Engineer: The surface this minibinder covers on bacterial Endonuclease V spans a strand and the helices beside it.

The target sequence is MILAIDVAYTDNSAQVAGVVFESWASSVVLNHYLITIKPIADYESGQFYKRELPCILTLLDLVKEPIDMIVIDGYVYLGAEQTAGLGQHLYVALVDKIPVIGVAKNEFRGTPKEFEILRGQSVKPLYVSAIGIELVQAKHNVQSMYGKYRIPELLKQVDRLSRTTQK

The starting binder, 82 residues long, is RAIVRLGGRELRMDDRRITVVPLQLSDTRLRFFVFVENLRTGEPPEILAAEVEIDSPDELERIRASLRALRAGGPDAELVLE

Structure prediction before any mutation:
């Protein structure tokens, strides 16, 4: 099954959302997860992944479905140098290696053109990167996702879920 | 009580950067992630995790104070959890 993850930050907390779906073209969520995490104290943050990766790993411990593909909002590799991004750090951190596809909404400086896909009638691309799966296949998978617009509908749903105020 | 030593060994800040990321999962549960970077080699960081249960607001405040002291301490600072 495929797990899409997104994290939203508020004043003093992070909300981590996950949606599980069976196939790339699915229009329905099989299951979803939402947790709220509060940071206790300031921590030395030199890199963005040190803030988000702990949240993602904590959500993964709760997921009950057998996941064979993870999608994140961001990059696996960054820029022209292809330095490690959030997705690469996630993949390395997994005990059982699960392929990671990064789908970014905004260009990182120097991102190679081969990482771009166009969906719907949009002239603004999505930026696809991957580890544990070939890039060509990852781009095909994201291209095939349900929806008429630039951003796949299930990725919109996980983003919306991460922003939902809990009671 | 828990005493957490980084990687089961005392680490120096010569060629290492240690980042402690505390997460509060609930009123009674904390999870700590510790990133150990080798600045000489640039290898992917080692990631250590530990979970601690807290029994009272006083214990939570003691943990917060320890984390502030750790951040302000030099390269040999240690985190002690009880």
């Amino acid at each position: 099954m495929i797990l899409a993850i997104d994290v939203a930050y508020t004043d003093n907390s992070a909300q981590v959302a996950g949606v599980v779906f069976e196939s790339w073209a699915s229009s329905v969520v099989l299951n979803h997860y939402l947790i709220t995490i509060k940071p206790i104290a300031d921590y030395e943050s030199g890199q963005f992944y040190k803030r988000e990766l702990p949240c993602i790993l904590t959500l993964l411990d709760l997921v009950k479905e057998p996941i064979d593909m993870i999608v994140i909002d961001g990059y696996v590799y960054l820029g022209a140098e292809q330095t490690a991004g959030l997705g690469q750090h996630l993949y390395v951190a997994l005990v059982d290696k699960i392929p990671v596809i990064g789908v970014a909404k905004n260009e990182f400086r120097g991102t190679p053109k081969e990482f771009e896909i166009l969906r719907g009638q949009s002239v603004k691309p999505l930026y696809v990167s991957a580890i544990g799966i070939e890039l060509v296949q990852a781009k095909h998978n994201v291209q095939s996702m349900y929806g008429k617009y630039r951003i796949p509908e299930l990725l919109k749903q996980v983003d919306r879920l991460s922003r939902t105020t809990q009671k | 009580r828990a005493i957490v030593r980084l990687g089961g060994r005392e680490l120096r800040m010569d060629d290492r950067r240690i980042t402690v990321v505390p997460l509060q999962l609930s009123d009674t549960r904390l999870r700590f992630f510790v990133f150990v970077e080798n600045l000489r080699t640039g290898e992917p960081p080692e990631i250590l995790a530990a979970e601690v249960e807290i029994d009272s607001p006083d214990e939570l405040e003691r943990i917060r104070a320890s984390l502030r002291a750790l951040r302000a301490g030099g390269p040999d600072a240690e985190l002690v959890l009880e």

Analyst: Every structure and binding outcome here is a computer prediction, and none is a measurement. Each mutant is built on and compared with the parent sequence, meaning the best design so far.

Engineer: In which direction do L25H and L67D push binding?

Analyst: Downward, in the prediction. Binder position 25, on the third strand, keeps target Thr58 but loses Ile37. Position 67, on the binder's helix, keeps target Ile40 but loses Ala41. Both mutations put polar groups against nonpolar surface, so either could be responsible.

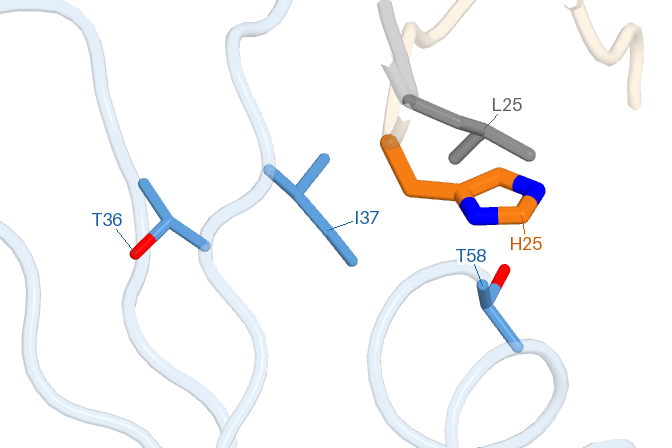
L25H beside target Ile37 and Thr58, with the old side chain gray, the new one orange and target residues blue. Each close-up shows one of several predicted models, with close polar atoms joined by dashes; the description keeps to bonds found in a majority of the models.

Engineer: Does binding get worse or better with Q24A and F35Y?

Analyst: Worse, the model suggests. Binder Tyr35, on the fourth strand, adds a hydrogen bond to the backbone of target Lys50. Binder Ala24 keeps its backbone bond to target Lys38 but no longer reaches Ile40. Lost packing may outweigh the new bond.

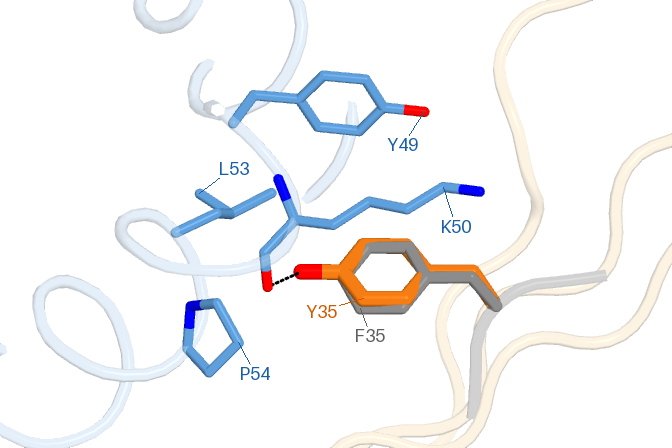
F35Y with target Tyr49, Lys50, Leu53 and Pro54.

Engineer: How does the mutant with P22H and L23F compare with the parent sequence in affinity?

Analyst: It is predicted to fall short. Binder Pro22 rests against target Ile40 and Tyr43, whereas histidine only grazes Ile40 and Ala41. Binder Phe23 still meets target Ile37 and Pro54, but its neighbors lose contacts, perhaps because the bulkier pair crowds the strand.

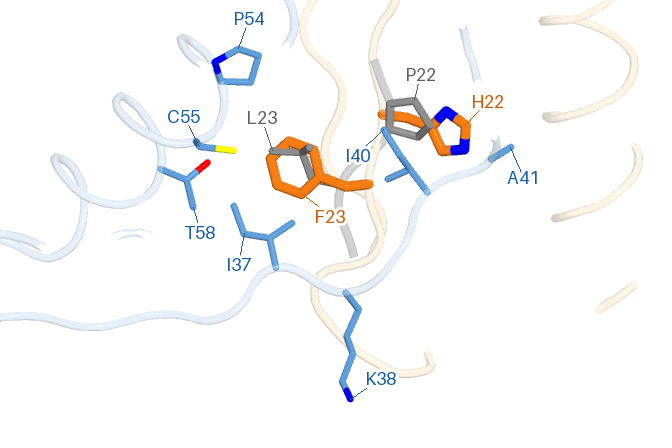
P22H and L23F near target Ile37, Ile40, Ala41 and Pro54.

Engineer: With E37N and R64L, would the binder hold on more firmly?

Analyst: No, less firmly, as modelled. Binder Glu37's salt bridge to target Lys50 becomes a hydrogen bond, while helix position 64 touches target Ile40 either way. Losing the charge pair is a plausible cost, though it isn't isolated.

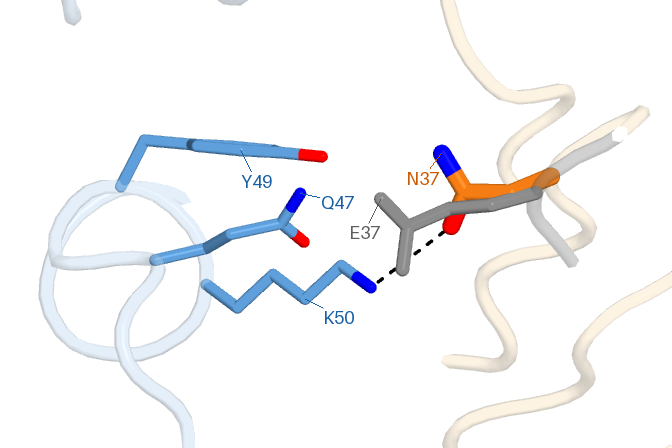
E37N beside target Gln47, Tyr49 and Lys50.

Engineer: Which way do V21F and Q24E move binding?

Analyst: Sharply downward, by prediction, with no reliable bound structure to explain it. In the parent sequence, Val21 sits against target Pro54, and Gln24 against target Lys38 and Ile40. Extra bulk or charge might fit poorly there.

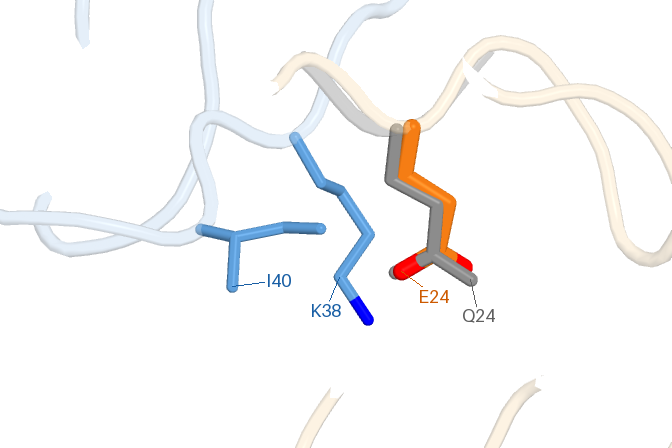
Q24E with target Lys38 and Ile40.

Engineer: Is binding better or worse with L23V and R64A?

Analyst: It is expected to be worse, and the binder's placement is uncertain. Shorter side chains could weaken the packing of binder Leu23 against target Ile37 and Pro54, and of binder Arg64 against target Ile40.

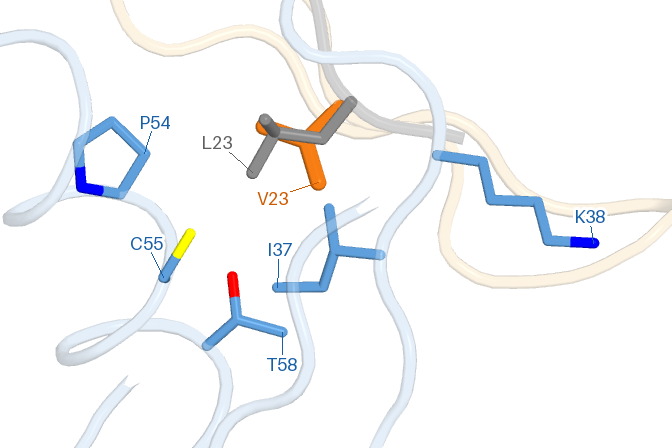
L23V near target Ile37, Pro54 and Cys55.

Engineer: How does affinity with M13A and P22A compare with the parent sequence?

Analyst: The mutant outperforms it in the prediction, and both mutations carry forward. Binder Ala22 gives up target Tyr43 but forms a backbone hydrogen bond with target Ile40. Alanine has the amide hydrogen that proline lacks, which probably improves strand pairing. Binder loop position 13 has no stable target contact either way, though it could contribute indirectly.

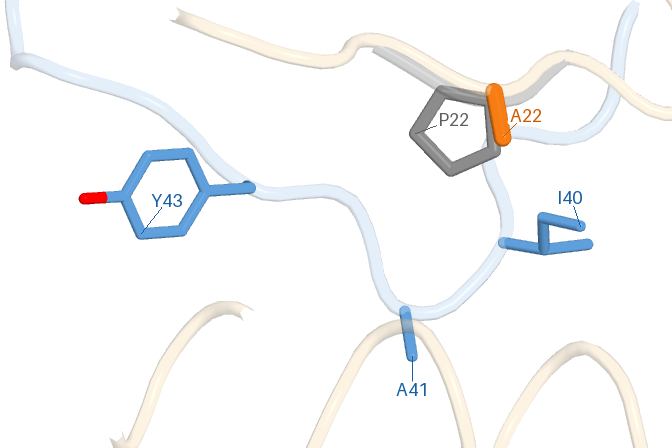
P22A alongside target Ile40, Ala41 and Tyr43.

Engineer: Would T19R and L25V give a firmer hold?

Analyst: No, the computed hold is much weaker. Binder Thr19 hydrogen-bonds to target Lys50, while arginine loses that bond and brings a positive charge close to the lysine. Binder Val25 loses target Ile37 and only brushes Thr58. Repulsion and poorer packing may both count.

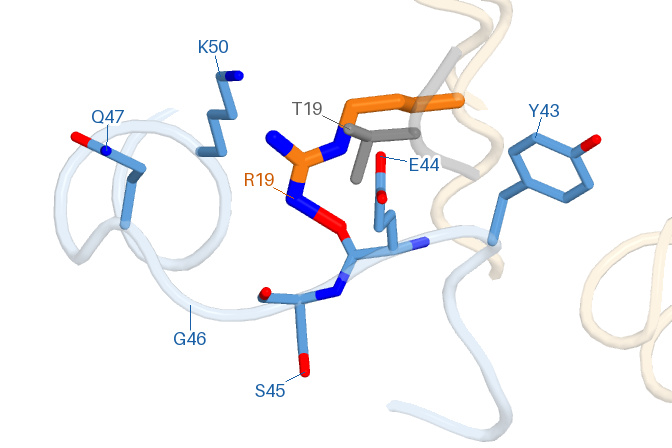
T19R among target Tyr43, Glu44 and Lys50.

Engineer: In which direction do L23K and L25I take binding?

Analyst: Steeply downward, as predicted. Binder Lys23 keeps target Ile37 but loses Pro54, and binder Ile25 merely skims the target's Ile37 and Thr58, where leucine sits snugly. This patch seems to suit leucine better than a charge or a side chain branched near the backbone.

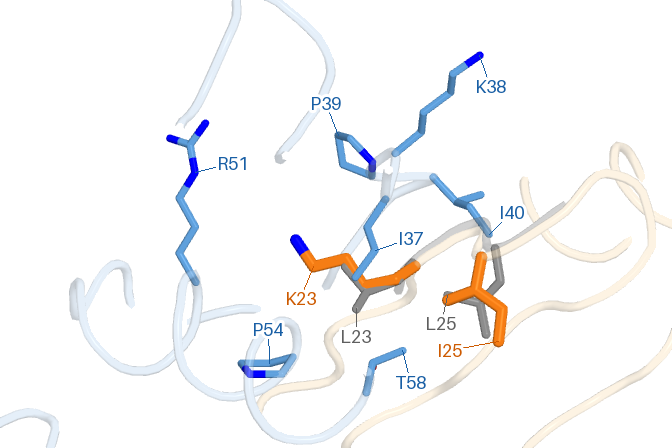
L23K and L25I facing target Ile37, Pro54 and Thr58.

Engineer: Do L30V and G42D make binding worse or better?

Analyst: Better, according to the model, so both join the parent sequence. On the fourth strand, binder Val30 touches target Ile40 as leucine does, and binder Ile63 now reaches it too. Binder loop position 42 has no lasting target contact before or after. The smaller valine may let the helix settle closer, but neither mutation is tested alone.

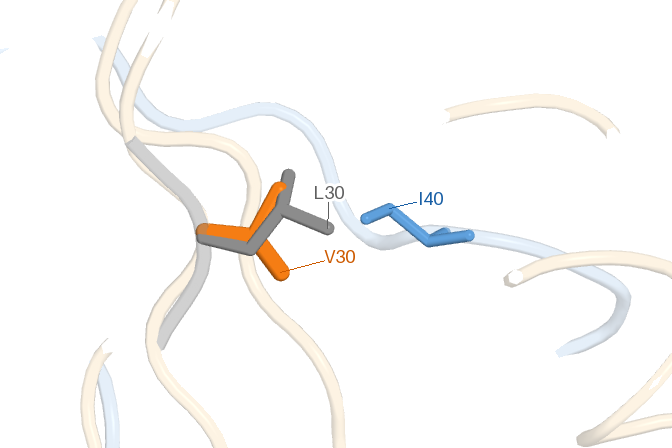
L30V next to target Ile40.

Engineer: How does the mutant with A22R and L60Y measure up in affinity?

Analyst: It is predicted to fall far short of the parent sequence. Binder Arg22 gains a salt bridge to target Asp42 but loses the backbone bond to Ile40. Binder positions 30, 60 and 63 also lose that isoleucine, and one charge pair apparently cannot replace the cluster.

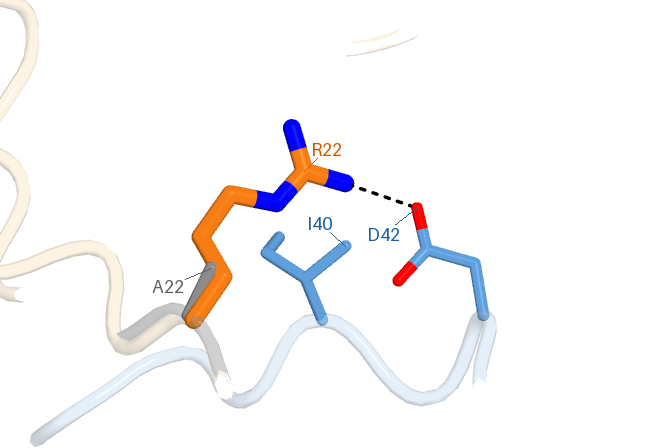
A22R with target Ile40 and Asp42.

Engineer: Would the binder grip more firmly with I47E and L67S?

Analyst: No, far less firmly, in a prediction that yields no dependable pose. In the parent sequence, Ile47 lightly touches target Leu53 and Ala93, and Leu67 covers target Ile40 and Ala41. Polar replacements presumably suit these nonpolar partners poorly.

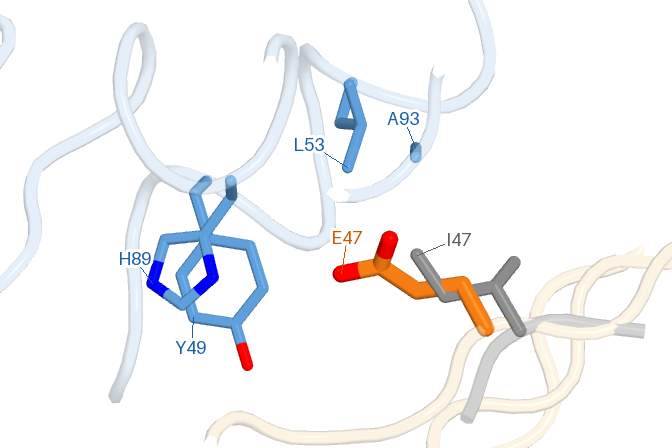
I47E near target Tyr49, Leu53, His89 and Ala93.

Engineer: Where do L23R and L67G push binding?

Analyst: Far downward, as computed, and the new contacts are unclear. Binder Leu23 nestles among target Ile37, Pro54 and Cys55, an unlikely home for a charge. Glycine removes binder Leu67's side chain and may also loosen the helix.

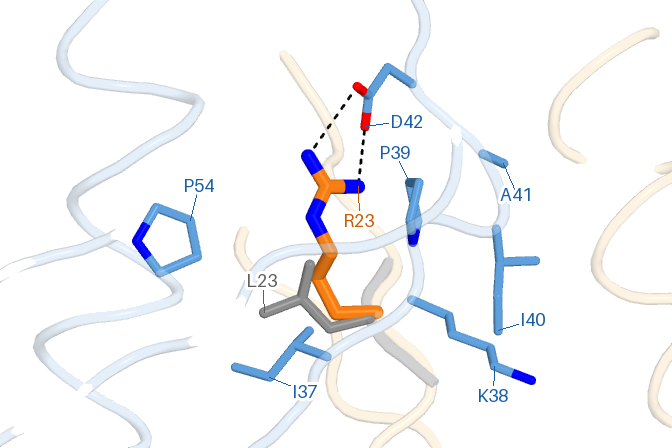
L23R with target Ile37 through Asp42, and Pro54.

Engineer: Does binding improve or worsen with Q24D and E37K?

Analyst: It is expected to worsen greatly, with no trustworthy structure to inspect. Binder Lys37 would replace the salt bridge to target Lys50 with like charges, and binder Asp24 might cover target Lys38 and Ile40 less well than glutamine.

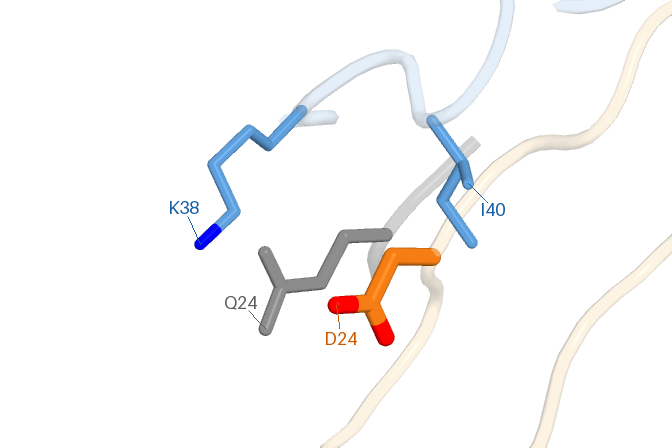
Q24D beside target Lys38 and Ile40.

Engineer: How does affinity with E37L and P45D stand against the parent sequence?

Analyst: It falls short in the model. Binder Leu37 touches target Lys50 but cannot form glutamate's salt bridge, and binder Asp45 loses the loop proline's contact with target Tyr49. Either loss could matter.

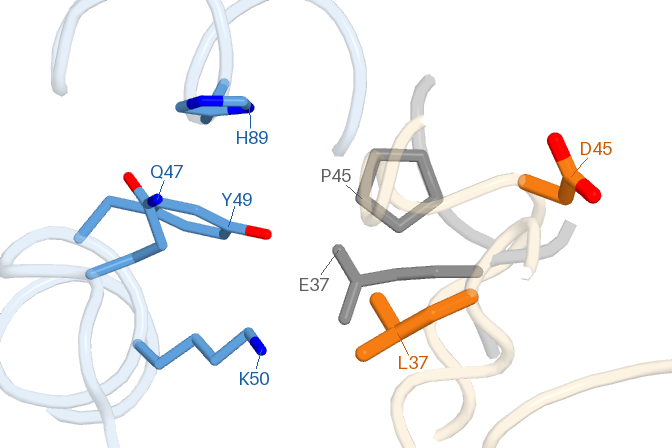
E37L and P45D near target Tyr49, Lys50 and His89.

Engineer: With R17K and P44L, would the binder hold the target more firmly?

Analyst: Yes, more firmly, the model predicts, and both are kept. In the binder's loop, Pro44 touches only target Val92, while leucine also reaches Ala84, Gln88 and His89. Binder position 17 stays positive near target Lys50. Elsewhere, binder Thr19 and Val20 gain hydrogen bonds to the backbones of target Glu44 and Tyr43, although some packing and binder Glu37's salt bridge disappear. The broader loop contact is a plausible cause, but R17K may contribute.

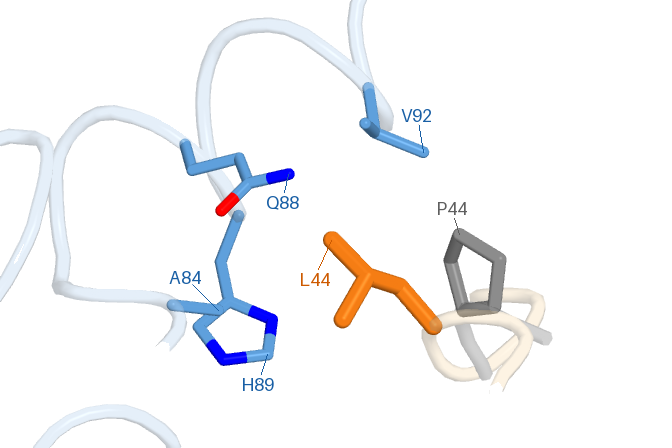
P44L against target Ala84, Gln88, His89 and Val92.

Engineer: Which design is best overall?

Analyst: The one carrying M13A, R17K, P22A, L30V, G42D and P44L. Its predicted binding is far better than the starting design's, and its interface is modelled with confidence.

Its sequence is RAIVRLGGRELRADDRKITVVALQLSDTRVRFFVFVENLRTDELPEILAAEVEIDSPDELERIRASLRALRAGGPDAELVLE

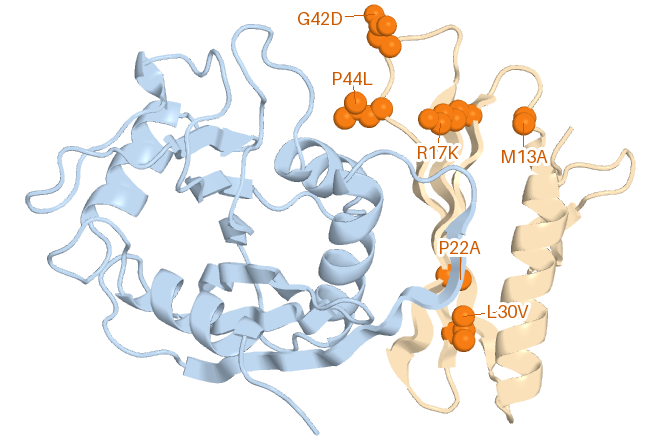
The final complex, with the target pale blue, the binder pale orange and side chains that differ from the start as orange spheres.

Engineer: What does this target want from a binder?

Analyst: The predictions favor a strand whose backbone pairs with target Lys38, Ile40, Ala41 and Tyr43, here through binder positions 20, 22 and 24. Position 22 appears to need a small residue with a free amide hydrogen. Around that strand they favor nonpolar packing: binder Leu23 and Leu25 over target Ile37, Pro54 and Thr58, and binder Val30, Leu60, Ile63 and Leu67 around target Ile40 and Ala41. Binder Phe33 and Phe35 cover the helix bearing target Pro54, and a leucine at binder position 44 reaches the patch around target His89.

Near target Lys50, they favor a hydrogen-bonding binder residue such as Thr19. Every mutant replacing binder Glu37 also fares worse, although the final design lacks its salt bridge.

Because the mutations come in pairs, these single-position preferences are inferences. The predictions argue against polar or charged residues at binder positions 23, 25 and 67, reshaping the leucines at 23 and 25, bulk at 22, replacing Gln24, and adding positive charge beside target Lys50.